# Mutational analysis of a nanobody against a DUF3820 family protein

The target was a DUF3820 family protein from Fulvivirga, possibly a single domain of it, and the binder was a 124-residue nanobody.

Target sequence: MDGIDMNKARQEMAELLEYRMPFGKYKGTKLMKLPVDYLVWFKQNGFPAGKLGRYLQIVLEFKG

Starting nanobody: QVQLQESGGGLVQAGGSLRLSCAASEHTSNILAPGWFRQAPGKEREFVAAISWNGDSTYYADSVKGRFTISRDNAKRTQYLQMSSLKPEDTAVYYCAAWLAISGGGSFRLRRYWGQGTQVTVSS

Folding the sequences together gives this model.
Amino acid sequence: MDGIDMNKARQEMAELLEYRMPFGKYKGTKLMKLPVDYLVWFKQNGFPAGKLGRYLQIVLEFKG
Amino acid sequence: QVQLQESGGGLVQAGGSLRLSCAASEHTSNILAPGWFRQAPGKEREFVAAISWNGDSTYYADSVKGRFTISRDNAKRTQYLQMSSLKPEDTAVYYCAAWLAISGGGSFRLRRYWGQGTQVTVSS
């Protein structure tokens, strides 16, 4: 099944590009600027639930 | 299969300008947002700029905001990065990028494509 909603996907990507880390060592930093080691830590220990976790996974796929 | 080709890089003095171009080999409807990344020696590849598929919205890294402008020509499958007020810290290989959405059951997954890169060197 390939019923992807491209409008929604594009909106989520646009949001991700401006998204800032809401807590922790890098609070306030745009997700695309997060160090790879920090993102790998989430992969090893579990990503947060919801939108933040999804976006962190995408950023790691981009940077890793 | 999308192939991306950059051009326009080179050597420029600090304060100068360059315009980078990126041509795509084909038009595909599942591209999310074309953009640019850069990688300086010894550093991670970092996001520079992106433009929405329809061209209405632009996004920039804080370090380039106000100095770089991204644009695209939808009919020509070409995107541009106008770089002005260049600084030595802008020295890097610049990559044109595209990422494609793949269906994922209520969420999307990515397949990413990079060009070969074009060197920009800013001398002081």

The site was largely helical, including the target's M6 to E18, M32, K33 and R54 to K63, with loop residues M1 to I4 and G64 at the chain ends. Numbering is sequential along each chain. All structures and effects of mutations were computed, and none was measured. Each trial was compared with the incumbent, the best design to that point. The starting nanobody had no reliably modelled binding mode.

## 1. Position 29

S to D at position 29, in CDR1, was predicted to be harmless but brought no gain. Neither version adopted a reliable pose, so there were no contacts to interpret. The starting design remained the incumbent.

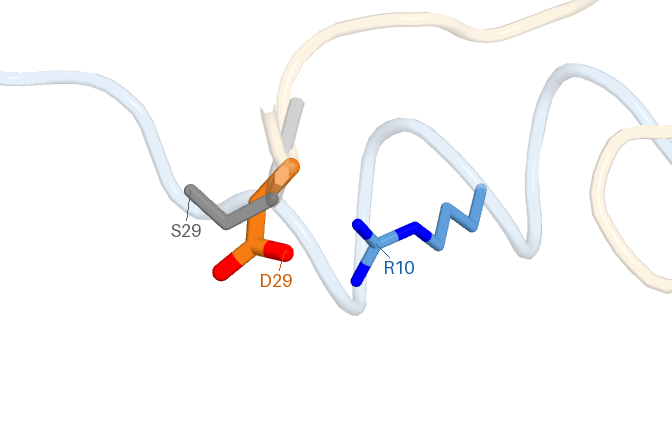
S to D at position 29 near target R10, with the old side chain gray, the new one orange and target residues blue. Throughout, dashed lines are the polar contacts of just the one model drawn; some don't hold up in repeat predictions, and the text doesn't count them.

## 2. Position 32

L to I at position 32, in CDR1, was predicted to be helpful and became the incumbent. A defined pose emerged, with I32 resting against the target's A9, R10 and M13. Isoleucine branches closer to the backbone than leucine, which may have suited this helical surface.

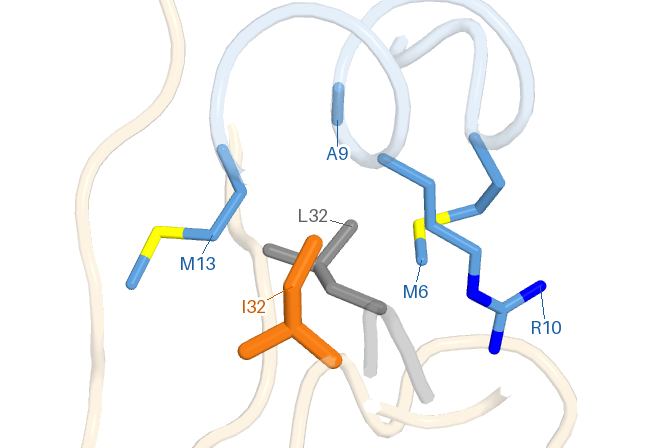
L to I at position 32, with target M6, A9, R10 and M13.

## 3. Positions 32, 53 and 107

Combining I to F at position 32, W to A at position 53 and S to G at position 107 was predicted to be harmful. The pose became uncertain. I32 and CDR2's W53 had both lain against target R10, while CDR3's S107 only grazed target R54. Crowding by phenylalanine, loss of the tryptophan ring or added loop flexibility could each have contributed.

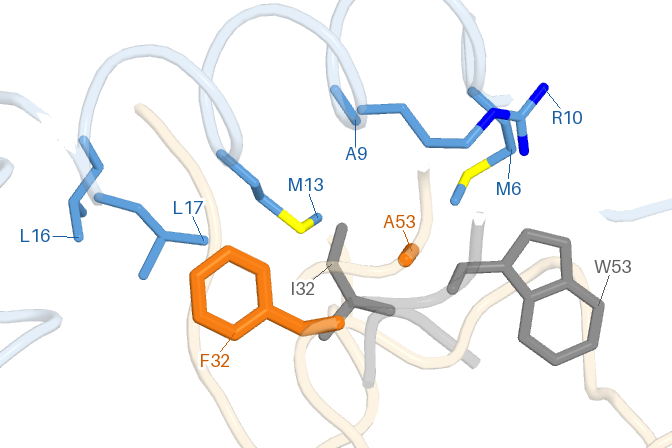
I to F at position 32 and W to A at position 53, with target M6, A9, R10, M13, L16 and L17.

## 4. Position 107

On its own, S to Q at position 107 was predicted to be harmful. No dependable pose remained. The serine's marginal contact with target R54 did not explain this, although the loop may have lacked room for glutamine.

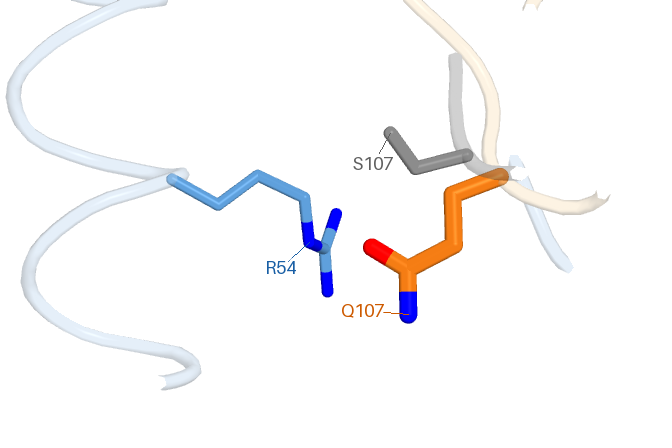
S to Q at position 107, with target R54.

## 5. Positions 31, 52 and 57

Together, I to L at position 31, S to T at position 52 and S to D at position 57 were predicted to be helpful, and all entered the incumbent. Residue 31 kept its backbone hydrogen bond to target R10, and neither CDR2 residue touched the target consistently before or after. The binder's F108 lost contact with target I4 and E12. The contacts left the gain unexplained.

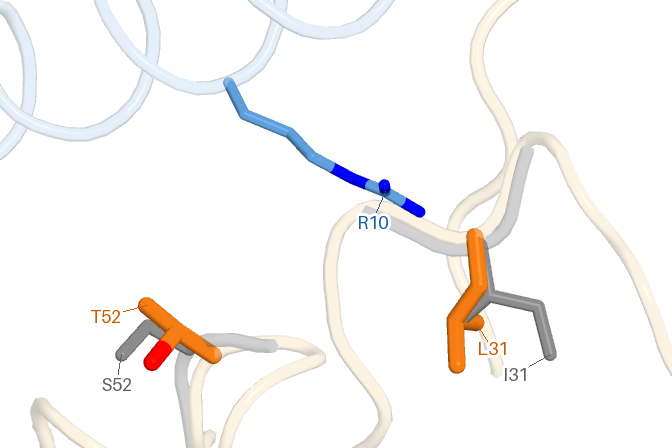
I to L at position 31 and S to T at position 52, with target R10.

## 6. Position 110

The CDR3 mutation L to D at position 110 was predicted to be very harmful. L110 had nestled against target I58 and F62, with its backbone hydrogen-bonded to target E61, but the variant had no reliable pose. Placing a negative charge on a hydrophobic patch beside a glutamate was probably costly.

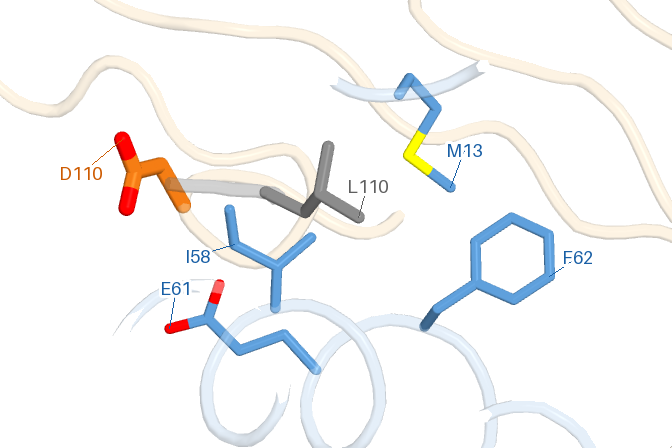
L to D at position 110, laid onto the earlier pose, with target M13, I58, E61 and F62.

## 7. Position 112

R to Q at position 112, in CDR3, was predicted to be harmful. The arginine had hydrogen-bonded to the backbone of target E61, F62 and G64, whereas glutamine merely leaned on F62. The binder shifted, gaining framework contacts with target M32 and V36, while its F47, A50 and W99 lost interactions with target F62. Arginine's long, multi-donor side chain apparently anchored the target's C-terminus.

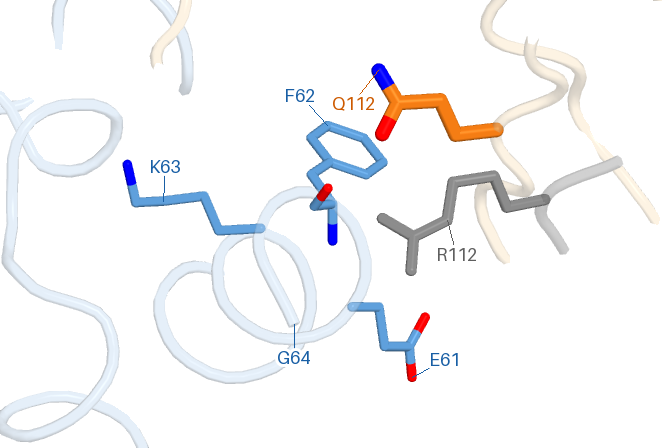
R to Q at position 112, with target E61, F62, K63 and G64.

## 8. Position 109

A very harmful effect was predicted for R to Q at position 109, in CDR3. R109 had lain along target Q57 and E61 and formed a salt bridge with the latter. Glutamine, shorter and uncharged, could not supply that bridge, and the pose was no longer well defined.

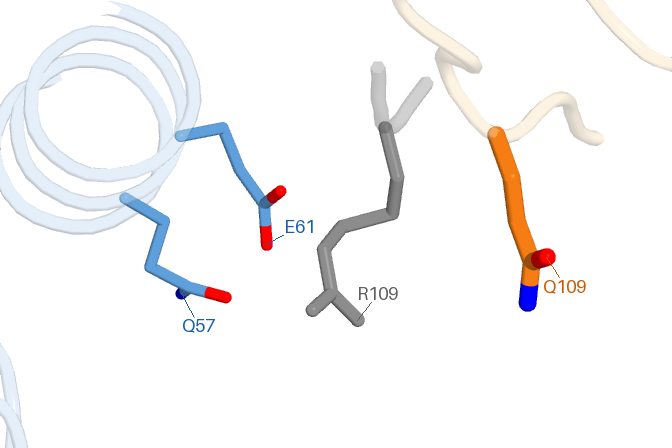
R to Q at position 109, with target Q57 and E61.

## 9. Position 59

Y to I at position 59, in CDR2, was predicted to be helpful and was carried forward. Both side chains touched target L17, but the binder's D57 now reached it too. The smaller aliphatic residue may have let CDR2 settle closer.

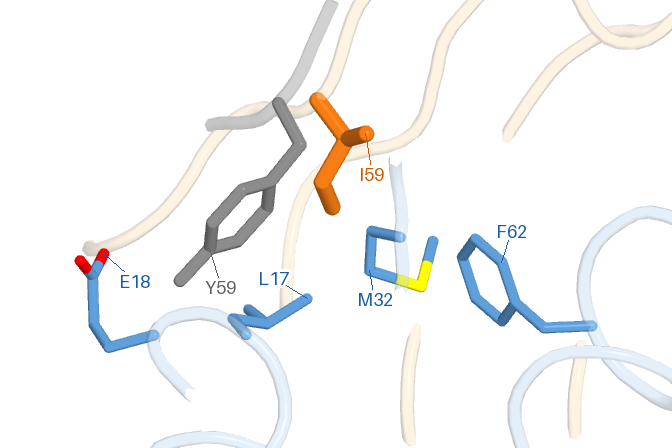
Y to I at position 59, with target L17, E18, M32 and F62.

## 10. Positions 29, 30 and 110

The combination of S to L at position 29, N to F at position 30 and L to W at position 110 was predicted to be very harmful. Residue 29 lost its backbone hydrogen bond to target R10, and residue 30 left target M6. W110 kept target I58 but exchanged E61 and F62 for A9, E12 and M13. The pose shifted, bringing the binder's K65 near the like-charged target K33. Added bulk plausibly displaced the loops, though no single mutation could be blamed.

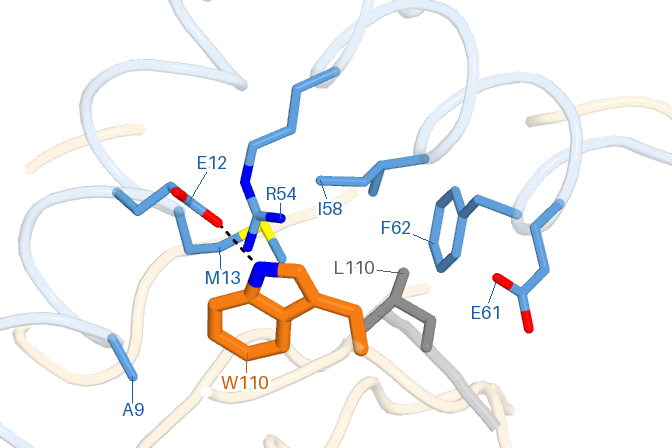
L to W at position 110, with target A9, E12, M13, R54, I58, E61 and F62.

## 11. Positions 53 and 108

Pairing W to Y at position 53 with F to Y at position 108 was predicted to be harmful. Residue 53 stayed against target R10. In CDR3, residue 108 kept target A9 and I58, traded M13 for I4, and hydrogen-bonded to the backbone of A9. The binder's R112 lost its bond to target E61. The new polar contact may not have repaid the disturbance.

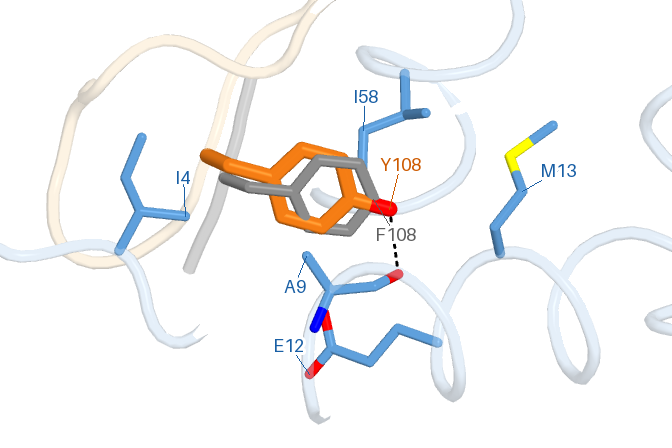
F to Y at position 108, with target I4, A9, E12, M13 and I58.

## 12. Positions 31, 108 and 110

L to V at position 31, F to I at position 108 and L to D at position 110 were jointly predicted to be very harmful. The incumbent's hydrogen bond to target R10 and its packing around target I58 gave way to an uncertain pose. D110 alone had done comparable damage, so little could be learned about the other two mutations.

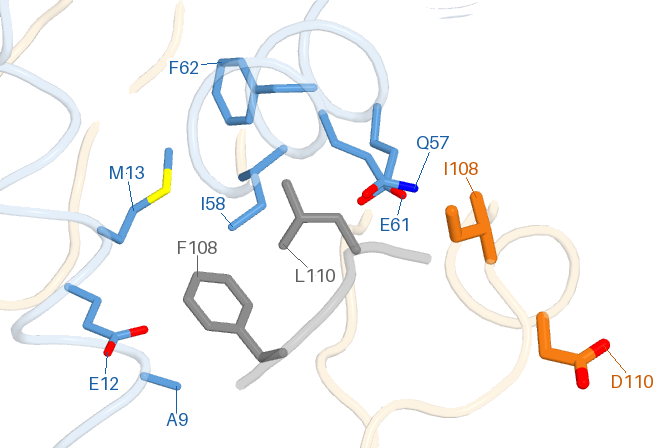
F to I at position 108 and L to D at position 110, laid onto the earlier pose, with target A9, E12, M13, Q57, I58, E61 and F62.

## 13. Position 112

R to T at position 112 was predicted to be very harmful. Threonine only brushed target E61 and F62, making none of arginine's hydrogen bonds, and the binder's F47 left target F62 and K63. As with glutamine, insufficient reach and loss of charge were likely causes.

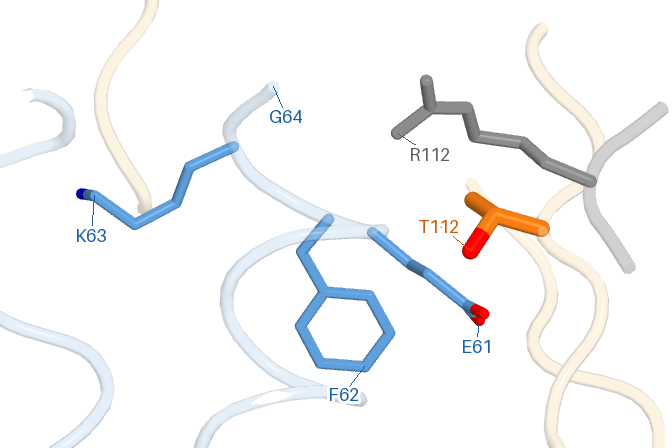
R to T at position 112, with target E61, F62, K63 and G64.

## 14. Position 109

For R to K at position 109, the predicted effect was very harmful. Lysine kept the positive charge but held neither target Q57 nor E61. Taken with the glutamine result, this suggested that arginine's flat guanidinium group and reach mattered beyond charge alone.

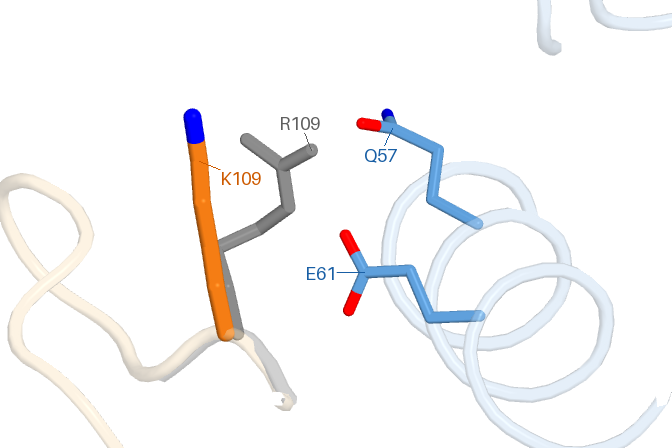
R to K at position 109, with target Q57 and E61.

## 15. Position 108

F to M at position 108 was predicted to be harmful. Like tyrosine, methionine retained target A9 and I58 while exchanging M13 for I4. A rigid, wholly nonpolar ring seemed to fit best between these helices.

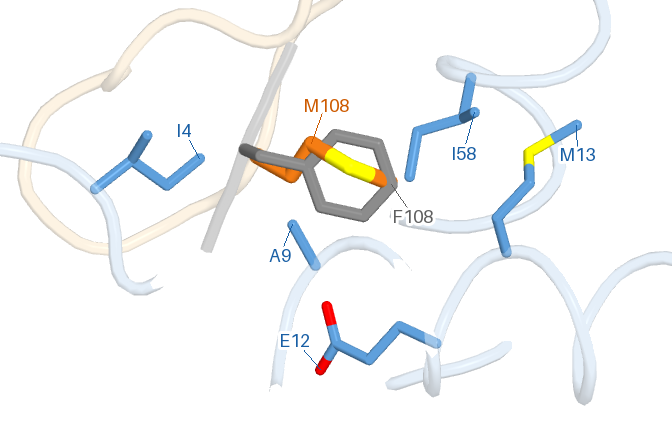
F to M at position 108, with target I4, A9, E12, M13 and I58.

## 16. Positions 34 and 102

P to T at position 34 and I to V at position 102 were together predicted to be helpful, and both joined the incumbent. Residue 34, in CDR1, made no lasting target contact in either form, and residue 102, in CDR3, still only skimmed target I4. The contacts offered no explanation, though loop conformation may have changed.

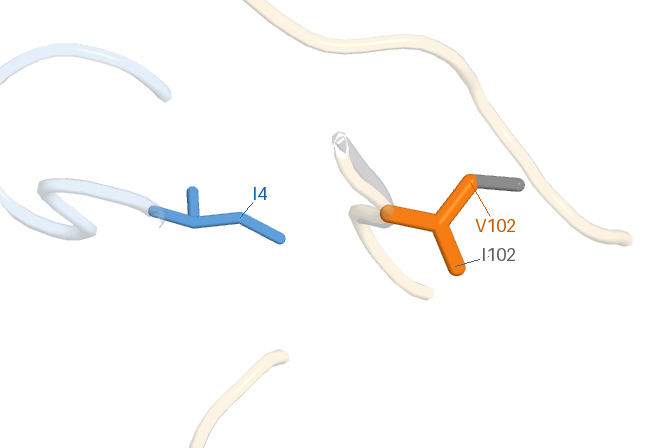
I to V at position 102, with target I4.

## 17. Positions 59, 103 and 110

A variant with I to A at position 59, S to T at position 103 and L to Q at position 110 was predicted to be very harmful. A59 still touched target L17, and T103 settled against target I4. Q110 retained target I58 but lost E61 and F62, and the binder's F47 and A50 also left F62. A polar residue at 110 was a plausible cause, although it was not isolated here.

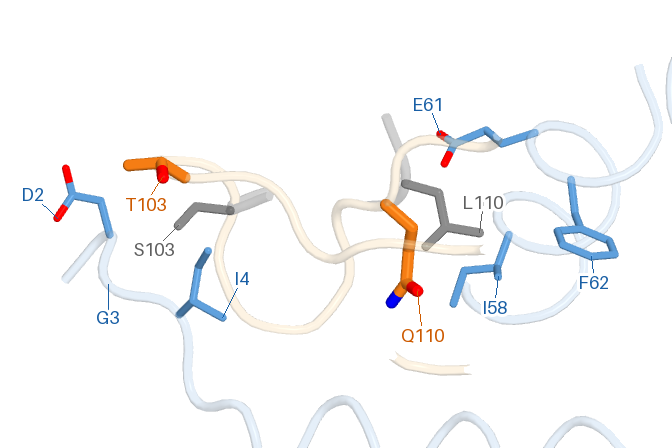
L to Q at position 110 and S to T at position 103, with target D2, G3, I4, I58, E61 and F62.

## 18. Position 103

S to K at position 103, in CDR3, was predicted to be harmless, and the incumbent was unchanged. Serine had lightly touched target D2, G3 and I4. Lysine lay against I4 while the binder's A101 lost that contact, apparently an even exchange.

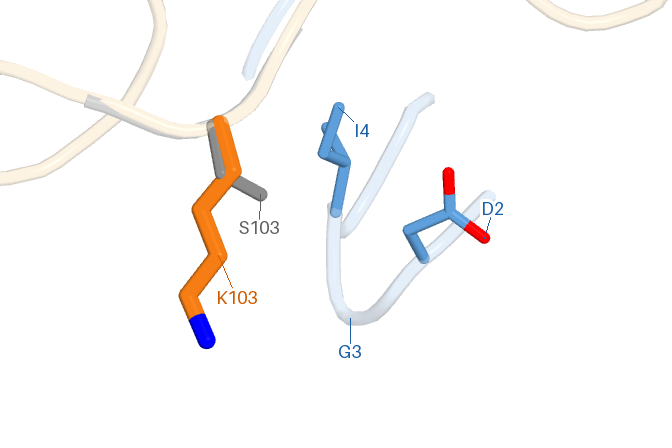
S to K at position 103, with target D2, G3 and I4.

## The resulting design and the target's preferences

The best design came from trial 16 and carried L31, I32, T34, T52, D57, I59 and V102. It was predicted to be far better than the start, with a confidently modelled interface.

Final nanobody: QVQLQESGGGLVQAGGSLRLSCAASEHTSNLIATGWFRQAPGKEREFVAAITWNGDDTIYADSVKGRFTISRDNAKRTQYLQMSSLKPEDTAVYYCAAWLAVSGGGSFRLRRYWGQGTQVTVSS

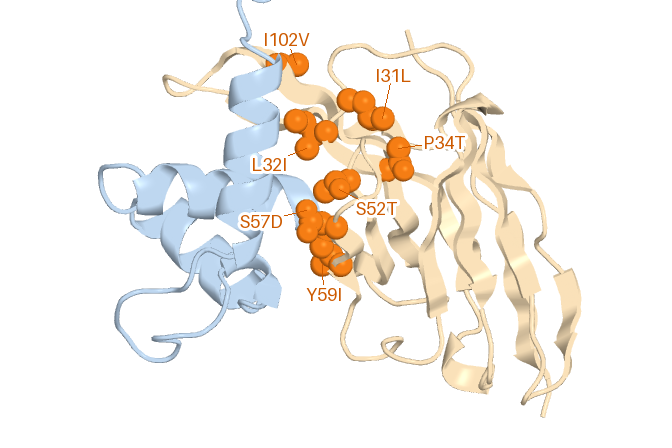
The final complex, with the target pale blue, the binder pale orange and side chains differing from the start as orange spheres.

The predictions favored a firm hold on the target's C-terminal region. This meant arginine at binder position 109 for target E61, arginine at 112 for the backbone of E61, F62 and G64, leucine at 110 against I58 and F62, and phenylalanine at 108 against A9 and I58. The binder's A33, F47, A50 and W99 also surrounded target F62.

On the target's first helix, the predictions favored isoleucine at binder position 32 against A9, R10 and M13, and isoleucine over tyrosine at 59 against L17. The binder's W53 and the backbone of residues 29 and 31 held target R10, while its D62 formed a salt bridge with target K33.

The changes to avoid, according to the predictions, were replacement of either arginine (even by lysine at 109), aspartate at 110, methionine at 108 and glutamine at 107. Glutamine or tryptophan at 110 and tyrosine at 108 were also disfavored, but were tested only alongside other mutations.